# Substitutions in an antibody Fv against RsfS

The target is ribosomal silencing factor RsfS.

Target sequence: MVKTVKDPLVSKLTKALKSKKAQNILVLDMRETGQNVCDFFIICHGTSGVQAQGIAENSIRELRKEEGFKPIQVEGLANAEWILVDYGNVVAHIFREDMREFFRLEDLWADAKITTV

Starting Fv, numbered sequentially along each chain: VH: EVQLLESGGGLVQPGGSLRLSCAASGFDIRGYYMSWVRQAPGKGLEWVSSILFSPLLTYYADSVKGRFTISRDNSKNTLYLQMNSLRAEDTAVYYCARFGVGKSGSPEDQPVWGQGTTVTVSS VL: QAVLTQPASLSASPGASASLTCTLRSGISVGSRSIYWYQQKPGSPPQYLLRYKSDSDKQQGSGVPSRFSGSKDASANAGILLISGLQSEDEADYYCMIWRNGGGVFGGGTKLTVL

In silico complex, binder last:
């Protein structure tokens, strides 16, 4: 059974990612793992670099415009292999699909509670 | 050919500092889980630190947290380990390692280890 | 309490099989995580052998003979490295590893002796 994540930033960010057809969105809840660098990772992909870039740019724009959320840091946007959008307590990872399969980022965090969106 | 070459090891007094370097060739370090793993004389492997794509994603073993800093210089394709407040227990061979978990069976996905550089902390 | 526990030594005869265990601490499940295995011979850096998560999600290291295989024993909460058809060159130290919270964790290693 899929558990609903009740964090406003997570909810808004996943909504923005879905609106641009981000694939296989996972929310990793790290709050109870005991070694909290941040509260949540969000992991998804686009089918191409162009789509991954568009997904990331749209999510940044929508969160800034509608909610006033500004990323602390954005990395990887230009080459669109692995795009990181850092909001502090929430970090979004938008991959090109082949790079997601290559990195297997989820495996590094096997103790997190994972919710499929 | 993928290679990792460590340097910067040596003899240092307790409380001293060293910076280790790992020059990577044949691949771009930005695309991998780059790590330091150490092995004390006659002992097993101990993971020390890793850096992912972003400086935000740096991780440290409890035994070195607050004393060691992992970093990289993308223009030189080089990984670093700054070691401060060194202790006798830090005496080890330090390996640079590329950890990849990517696609099954691809040579680009497989872990690669350097030959190691020796750090000796002794008064 | 150690996160990963390996027996310190194991002996087996040439041609036989060796089953090397890597037991996870209570509270850390072997179930849905990858177990990595490395071989280290004296004076050399470790070499990657394989990764096992499930029969449908595993990886053999390049050049690693098929007589090396990974599995899990869920009731023992352990990863298993099986080496069949043991050869004298298989005498080495063997380490298991997992990723946990963004970092790596190694077992203490098993010294395999081929007698």
């Amino acid at each position: 059974m899929v558990k609903t994540v009740k964090d406003p930033l997570v909810s808004k960010l996943t909504k923005a990612l879905k609106s641009k057809k981000a694939q296989n969105i996972l929310v990793l809840d790290m709050r109870e793992t005991g070694q909290n660098v941040c509260d949540f990772f969000i992991i998804c992909h686009g089918t191409s670099g162009v789509q991954a870039q568009g997904i990331a740019e749209n999510s940044i724009r929508e969160l800034r415009k509608e909610e006033g959320f500004k990323p602390i840091q954005v990395e990887g946007l230009a080459n669109a292999e692995w795009i990181l959008v850092d909001y502090g307590n929430v970090v979004a990872h938008i991959f090109r699909e082949d790079m997601r399969e290559f990195f297997r980022l989820e495996d590094l965090w096997a103790d997190a509670k994972i919710t499929t969106v | 050919e993928v290679q990792l070459l460590e340097s910067g090891g040596g003899l240092v007094q307790p409380g001293g500092s060293l910076r280790l370097s790992c020059a990577a060739s044949g691949f771009d370090i930005r695309g991998y889980y780059m790590s330091w793993v150490r092995q004390a004389p006659g002992k097993g492997l101990e993971w020390v630190s890793s850096i992912l794509f972003s400086p935000l994603l740096t991780y440290y073993a409890d035994s070195v947290k607050g004393r060691f800093t992992i970093s990289r210089d993308n223009s030189k394709n080089t990984l670093y380990l700054q070691m401060n407040s060194l202790r006798a227990e830090d005496t080890a061979v330090y390996y640079c390692a590329r950890f990849g978990v990517g696609k099954s069976g691809s040579p680009e996905d497989q872990p690669v280890w350097g030959q190691g550089t020796t750090v000796t902390v002794s008064s | 309490q150690a996160v990963l526990t390996q027996p310190a030594s194991l002996s087996a005869s040439p041609g036989a099989s060796a089953s090397l265990t890597c037991t996870l601490r209570s509270g850390i499940s072997v179930g849905s995580r990858s177990i990595y295995w490395y071989q280290q011979k004296p004076g050399s850096p470790p070499q990657y052998l394989l990764r096992y998560k499930s029969d449908s999600d595993k990886q053999q290291g390049s050049g690693v003979p098929s007589r090396f295989s990974g599995s899990k024993d869920a009731s023992a909460n352990a990863g298993i490295l099986l080496i069949s058809g043991l050869q004298s060159e298989d005498e080495a130290d063997y380490y298991c590893m997992i990723w946990r919270n963004g970092g790596g964790v190694f077992g203490g290693g098993t010294k395999l002796t081929v007698l």

Every structure and outcome here is a computed prediction, not a laboratory measurement.

## Heavy Leu57Lys + Gly102Arg

What do two added positive charges do?

Prediction: The candidate underperforms the starting design in silico.

Heavy Leu57 rests against target Phe41 and Leu84, whereas lysine only grazes Leu84. Heavy Arg102 meets target Phe102, but the pose shifts and heavy Phe53 loses its contacts. Charge may suit the hydrophobic patch poorly, though either substitution could be responsible.

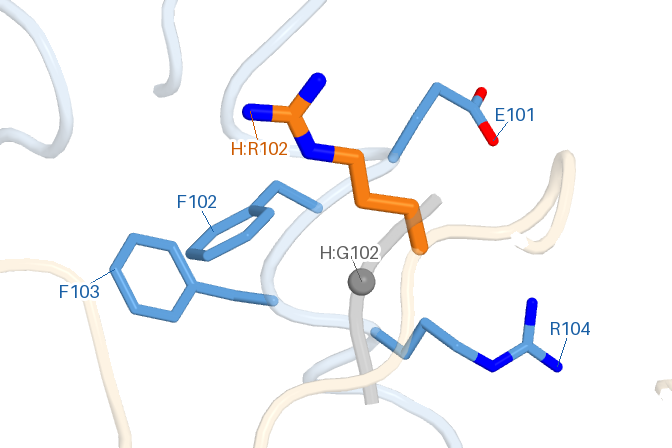
Heavy Gly102Arg (old side chain gray, new orange) with target Glu101, Phe102, Phe103 and Arg104 (blue). Only one of the repeated predictions is pictured each time, with dashes for its possible hydrogen bonds; some don't hold up in repeat predictions, and the text doesn't count them.

## Heavy Tyr59Trp + light Arg33Tyr

How do these aromatic replacements fare?

Prediction: Expected affinity is about the same, so the starting design remains the current lead.

Heavy Trp59 covers target Val37 and Trp109, as tyrosine does. Light Tyr33 keeps contact with target Ala110 but gives up arginine's salt bridge to Asp111.

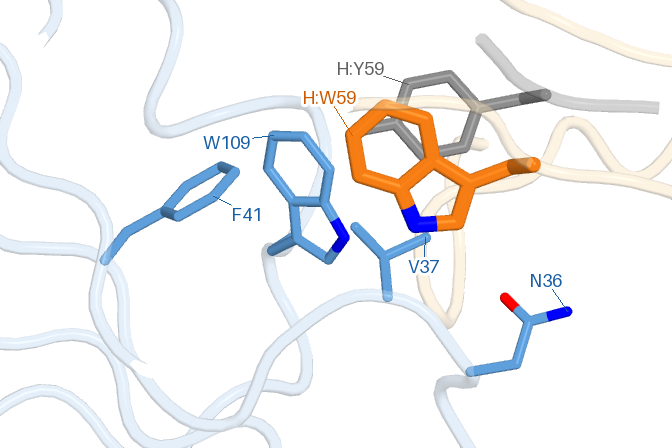
Heavy Tyr59Trp with target Val37, Phe41 and Trp109.

## Heavy Phe53Trp

Does ring size matter here?

Prediction: Tryptophan outperforms phenylalanine in silico and is carried forward.

Both rings lie against target Glu75, Trp82 and Leu84. The larger one may cover this strand surface more fully, although the unchanged partners leave the reason open.

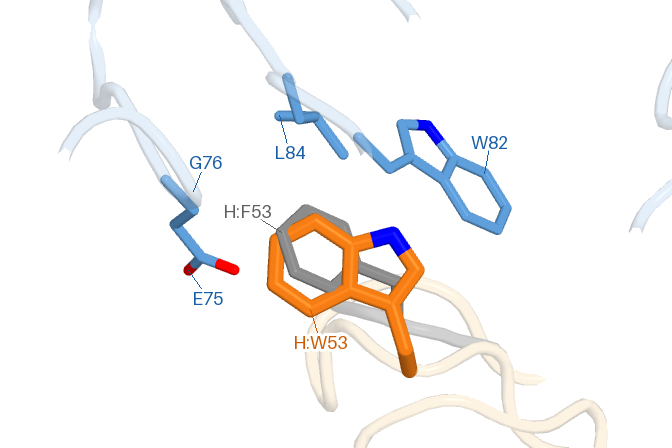
Heavy Phe53Trp with target Glu75, Trp82 and Leu84.

## Heavy Val101Ser

What does a hydroxyl do in CDR-H3?

Prediction: The candidate roughly matches the current lead in silico, and valine stays.

Valine contacts target Phe103. Serine touches target Phe102, Phe103 and Arg104 and hydrogen-bonds to the Phe102 backbone. The cost of taking a hydroxyl out of water may offset that bond.

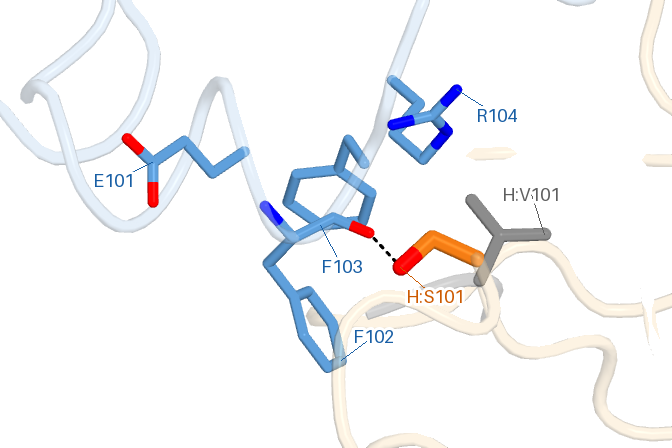
Heavy Val101Ser with target Phe102, Phe103 and Arg104.

## Heavy Ser54Asp

How does CDR-H2 respond to an acid?

Prediction: Little change in affinity is expected, so serine remains.

Serine hydrogen-bonds to target Glu75, while aspartate finds no lasting partner, perhaps because the two acids repel. The bond appears dispensable.

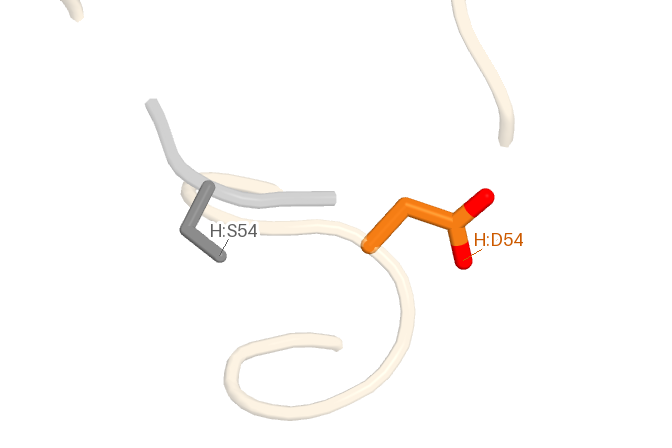
Heavy Ser54Asp, with the old binder overlaid on the new pose.

## Light Gly102Val

What happens when this CDR-L3 glycine gains a side chain?

Prediction: Valine is expected to reduce affinity and is set aside.

Glycine shares a backbone-to-backbone hydrogen bond with target Leu108. Valine loses it and leans on target Trp109, which loses contact with heavy Tyr59. Branching so near the backbone may constrain the loop.

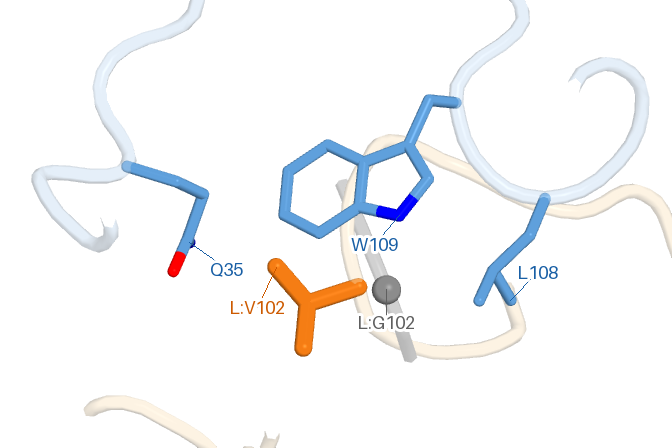
Light Gly102Val with target Gln35, Leu108 and Trp109.

## Heavy Leu56His + light Asp57Glu

What comes of a polar ring and a longer acid?

Prediction: The pair is about level with the current lead in silico and is not adopted.

Heavy Leu56 only brushes target Gln73, whereas histidine contacts target Val37 and hydrogen-bonds to Asp86 and the Gly88 backbone. Light Glu57 preserves the salt bridge to target Arg104 but approaches the like-charged Asp107. Light Asn101 also loses its backbone bond to target Leu108, so gains and losses may cancel.

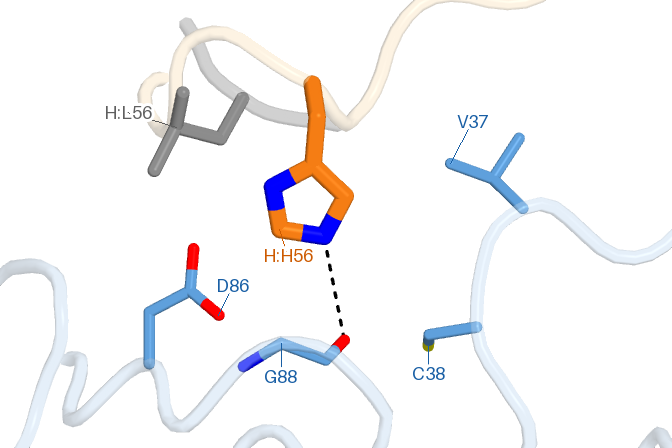
Heavy Leu56His with target Val37, Asp86 and Gly88, the old binder overlaid on the new pose.

## Light Ser34Gly

Does this CDR-L1 hydroxyl matter?

Prediction: Modelled affinity holds about steady, and the current lead stands.

Serine hydrogen-bonds to target Asp107, and glycine makes no persistent contact. That bond seems to contribute little, possibly because water can replace it.

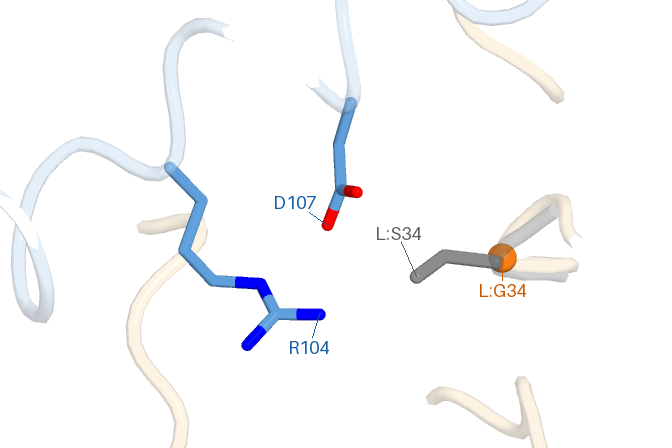
Light Ser34Gly with target Arg104 and Asp107.

## Light Gly102Leu

How does leucine fare where valine was tried?

Prediction: It performs much like glycine in silico, and glycine is retained.

Like valine, leucine trades the backbone bond to target Leu108 for contact with Trp109, which heavy Tyr59 no longer touches. These contacts do not explain the different outcomes. Leucine branches farther from the backbone, which may be easier to accommodate.

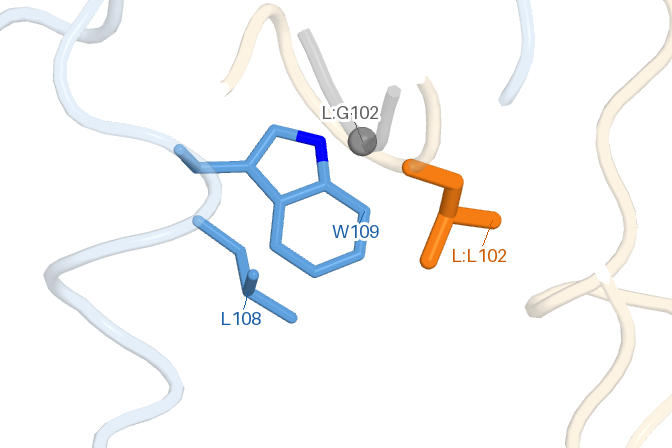
Light Gly102Leu with target Leu108 and Trp109.

## Light Trp99Leu + Asn101Ser

What follows from shrinking two CDR-L3 side chains?

Prediction: The candidate underperforms in silico, and neither substitution is kept.

Light Leu99 still touches target Leu108. Light Ser101 keeps asparagine's bond to the target Thr33 backbone, but loses hydrogen bonds to target Gln35 and Leu108 and contact with Trp109. Those losses, the missing ring or both could be responsible.

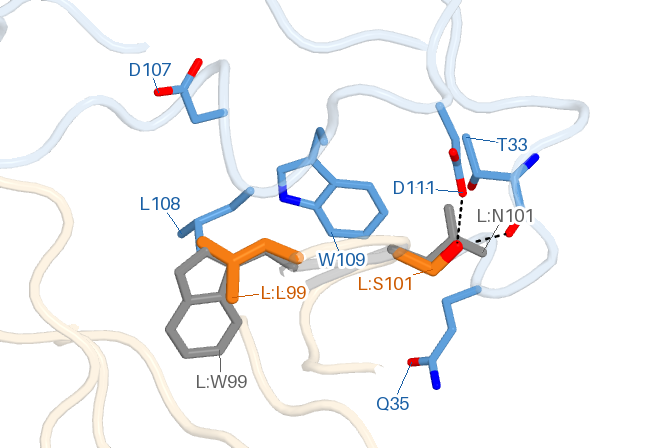
Light Trp99Leu + Asn101Ser with target Thr33, Gln35, Leu108 and Trp109.

## Light Ile28Leu

Does moving a methyl branch make a difference?

Prediction: Expected affinity is essentially unchanged, so isoleucine stays.

Both isomers only skim target Asp111, suggesting that this CDR-L1 position is peripheral.

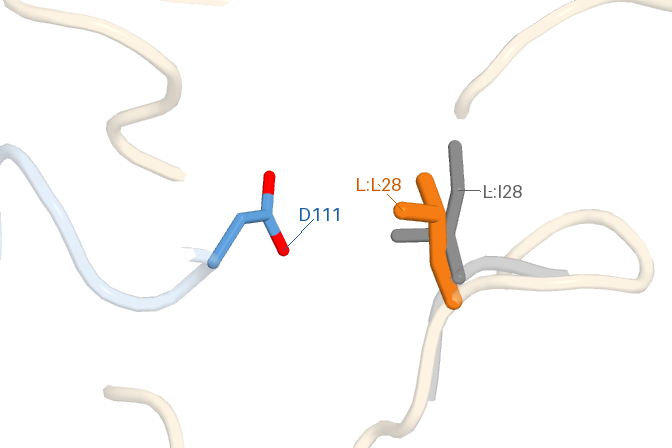
Light Ile28Leu with target Asp111.

## Heavy Trp53Lys

What if a flexible, charged side chain replaces the ring?

Prediction: Lysine is expected to enhance affinity and joins the current lead.

It gives up packing against target Glu75, keeps Trp82 and Leu84, and adds a hydrogen bond to the Trp82 backbone. Neighbouring heavy Leu52 gains contacts with target Phe41 and Leu105. Lysine's hydrocarbon stem may supply enough packing while the new bond anchors the loop.

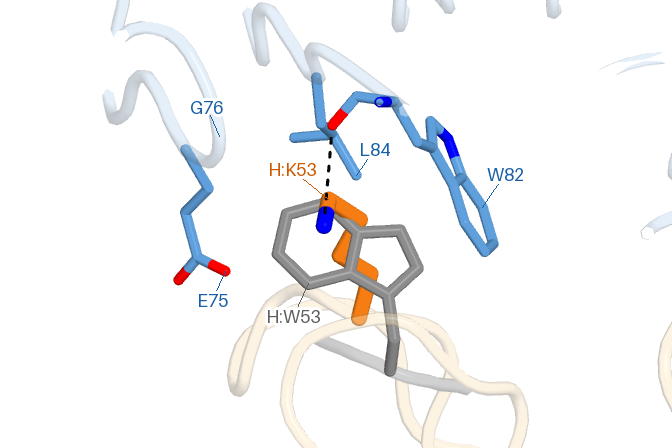
Heavy Trp53Lys with target Glu75, Trp82 and Leu84.

## Heavy Asp109Tyr + light Ser34Ile

How do two larger, less polar residues compare?

Prediction: The candidate outperforms in silico by a wide margin and becomes the current lead.

Heavy Tyr109 in CDR-H3 meets target Phe102, as aspartate does, but a ring plausibly suits that aromatic partner better than a charge. Light Ile34 replaces the hydrogen bond to target Asp107 with packing. CDR-H2 contacts also rearrange, and neither substitution can be credited alone.

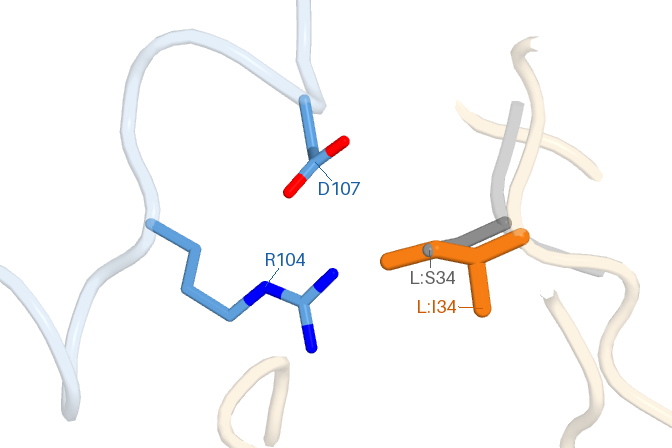
Light Ser34Ile with target Arg104 and Asp107.

## Heavy Tyr33Met + light Trp99Leu

What happens when two rings give way to flexible hydrophobic chains?

Prediction: The pair is expected to reduce affinity and is dropped.

Heavy Tyr33 in CDR-H1 contacts target Trp82, Phe103 and Leu108 and hydrogen-bonds to the Phe103 backbone. Methionine keeps only Leu108, which light Leu99 also still touches. Both candidates containing light Trp99Leu underperform, hinting that its ring matters, though the substitution is never tested alone.

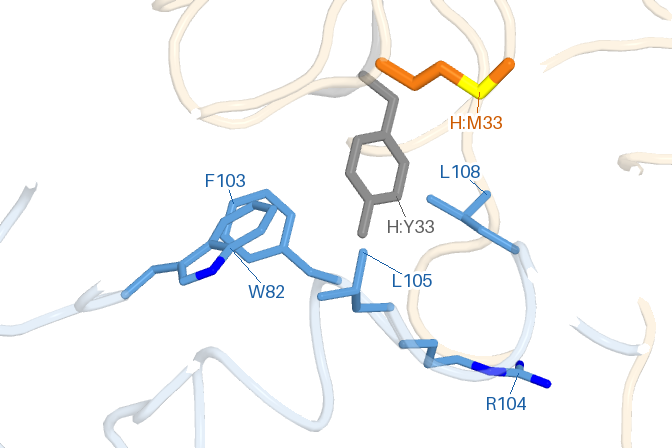
Heavy Tyr33Met with target Trp82, Phe103 and Leu108.

## Heavy Leu52Ile + light Trp99Tyr

What do two conservative swaps do?

Prediction: Together they outperform the current lead in silico, and both are kept.

Heavy Leu52 touches target Leu108, whereas isoleucine settles against target Trp82 and Phe103, which heavy Tyr33 releases. Light Tyr99 keeps a ring on target Leu108. Heavy Leu56 and Leu57 gain target Val91 and Trp109, respectively. CDR-H2 may fit more closely, but the two contributions cannot be separated.

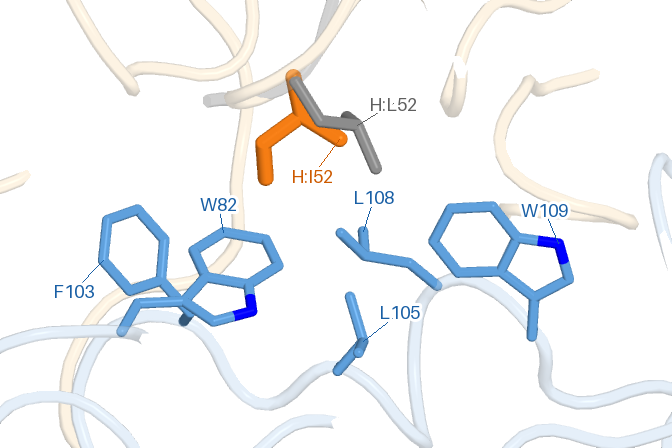
Heavy Leu52Ile with target Trp82, Phe103 and Leu108.

## Heavy Leu52Ile + Phe53Lys + Asp109Tyr with light Ser34Ile + Trp99Tyr

The best design carries these five substitutions. It far outperforms the start in silico, with a confidently predicted interface.

Final sequence: VH: EVQLLESGGGLVQPGGSLRLSCAASGFDIRGYYMSWVRQAPGKGLEWVSSIIKSPLLTYYADSVKGRFTISRDNSKNTLYLQMNSLRAEDTAVYYCARFGVGKSGSPEYQPVWGQGTTVTVSS VL: QAVLTQPASLSASPGASASLTCTLRSGISVGSRIIYWYQQKPGSPPQYLLRYKSDSDKQQGSGVPSRFSGSKDASANAGILLISGLQSEDEADYYCMIYRNGGGVFGGGTKLTVL

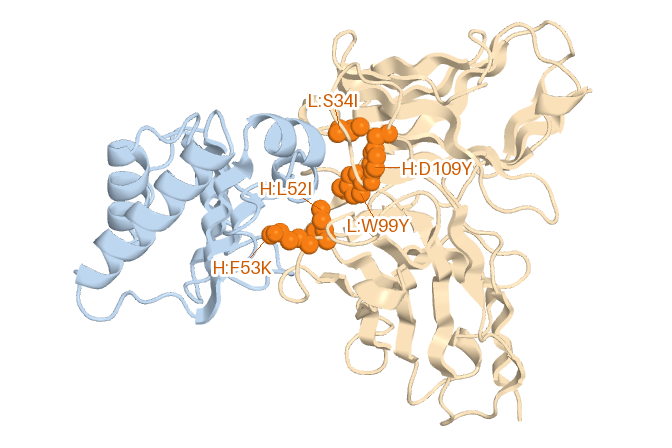
The final complex, with RsfS pale blue, the Fv pale orange and side chains that differ from the start as orange spheres.

## What RsfS wants from a binder

On the target strands around Trp82 and Leu84, the predictions favor hydrophobic packing from heavy Ile52, Leu56 and Leu57. At heavy 53 they prefer lysine, which combines packing with a bond to the target backbone, over either ring tried.

Along the target's helical stretch, the favored design places aromatic rings: heavy Tyr32 and Tyr109 on target Phe102, and heavy Tyr33 and light Tyr99 on target Leu108. Light Ile34 rests on target Asp107, while light Asn101 and Gly102 hydrogen-bond to the target backbone. Salt bridges join light Lys53 to target Asp107, light Asp57 to target Arg104, and light Arg33 and Arg100 to target Asp111.

The predictions disfavor valine at light 102, the positive pair heavy Lys57 and Arg102, and light Leu99 combined with either light Ser101 or heavy Met33. Extra hydrogen bonds alone do not reliably raise predicted affinity.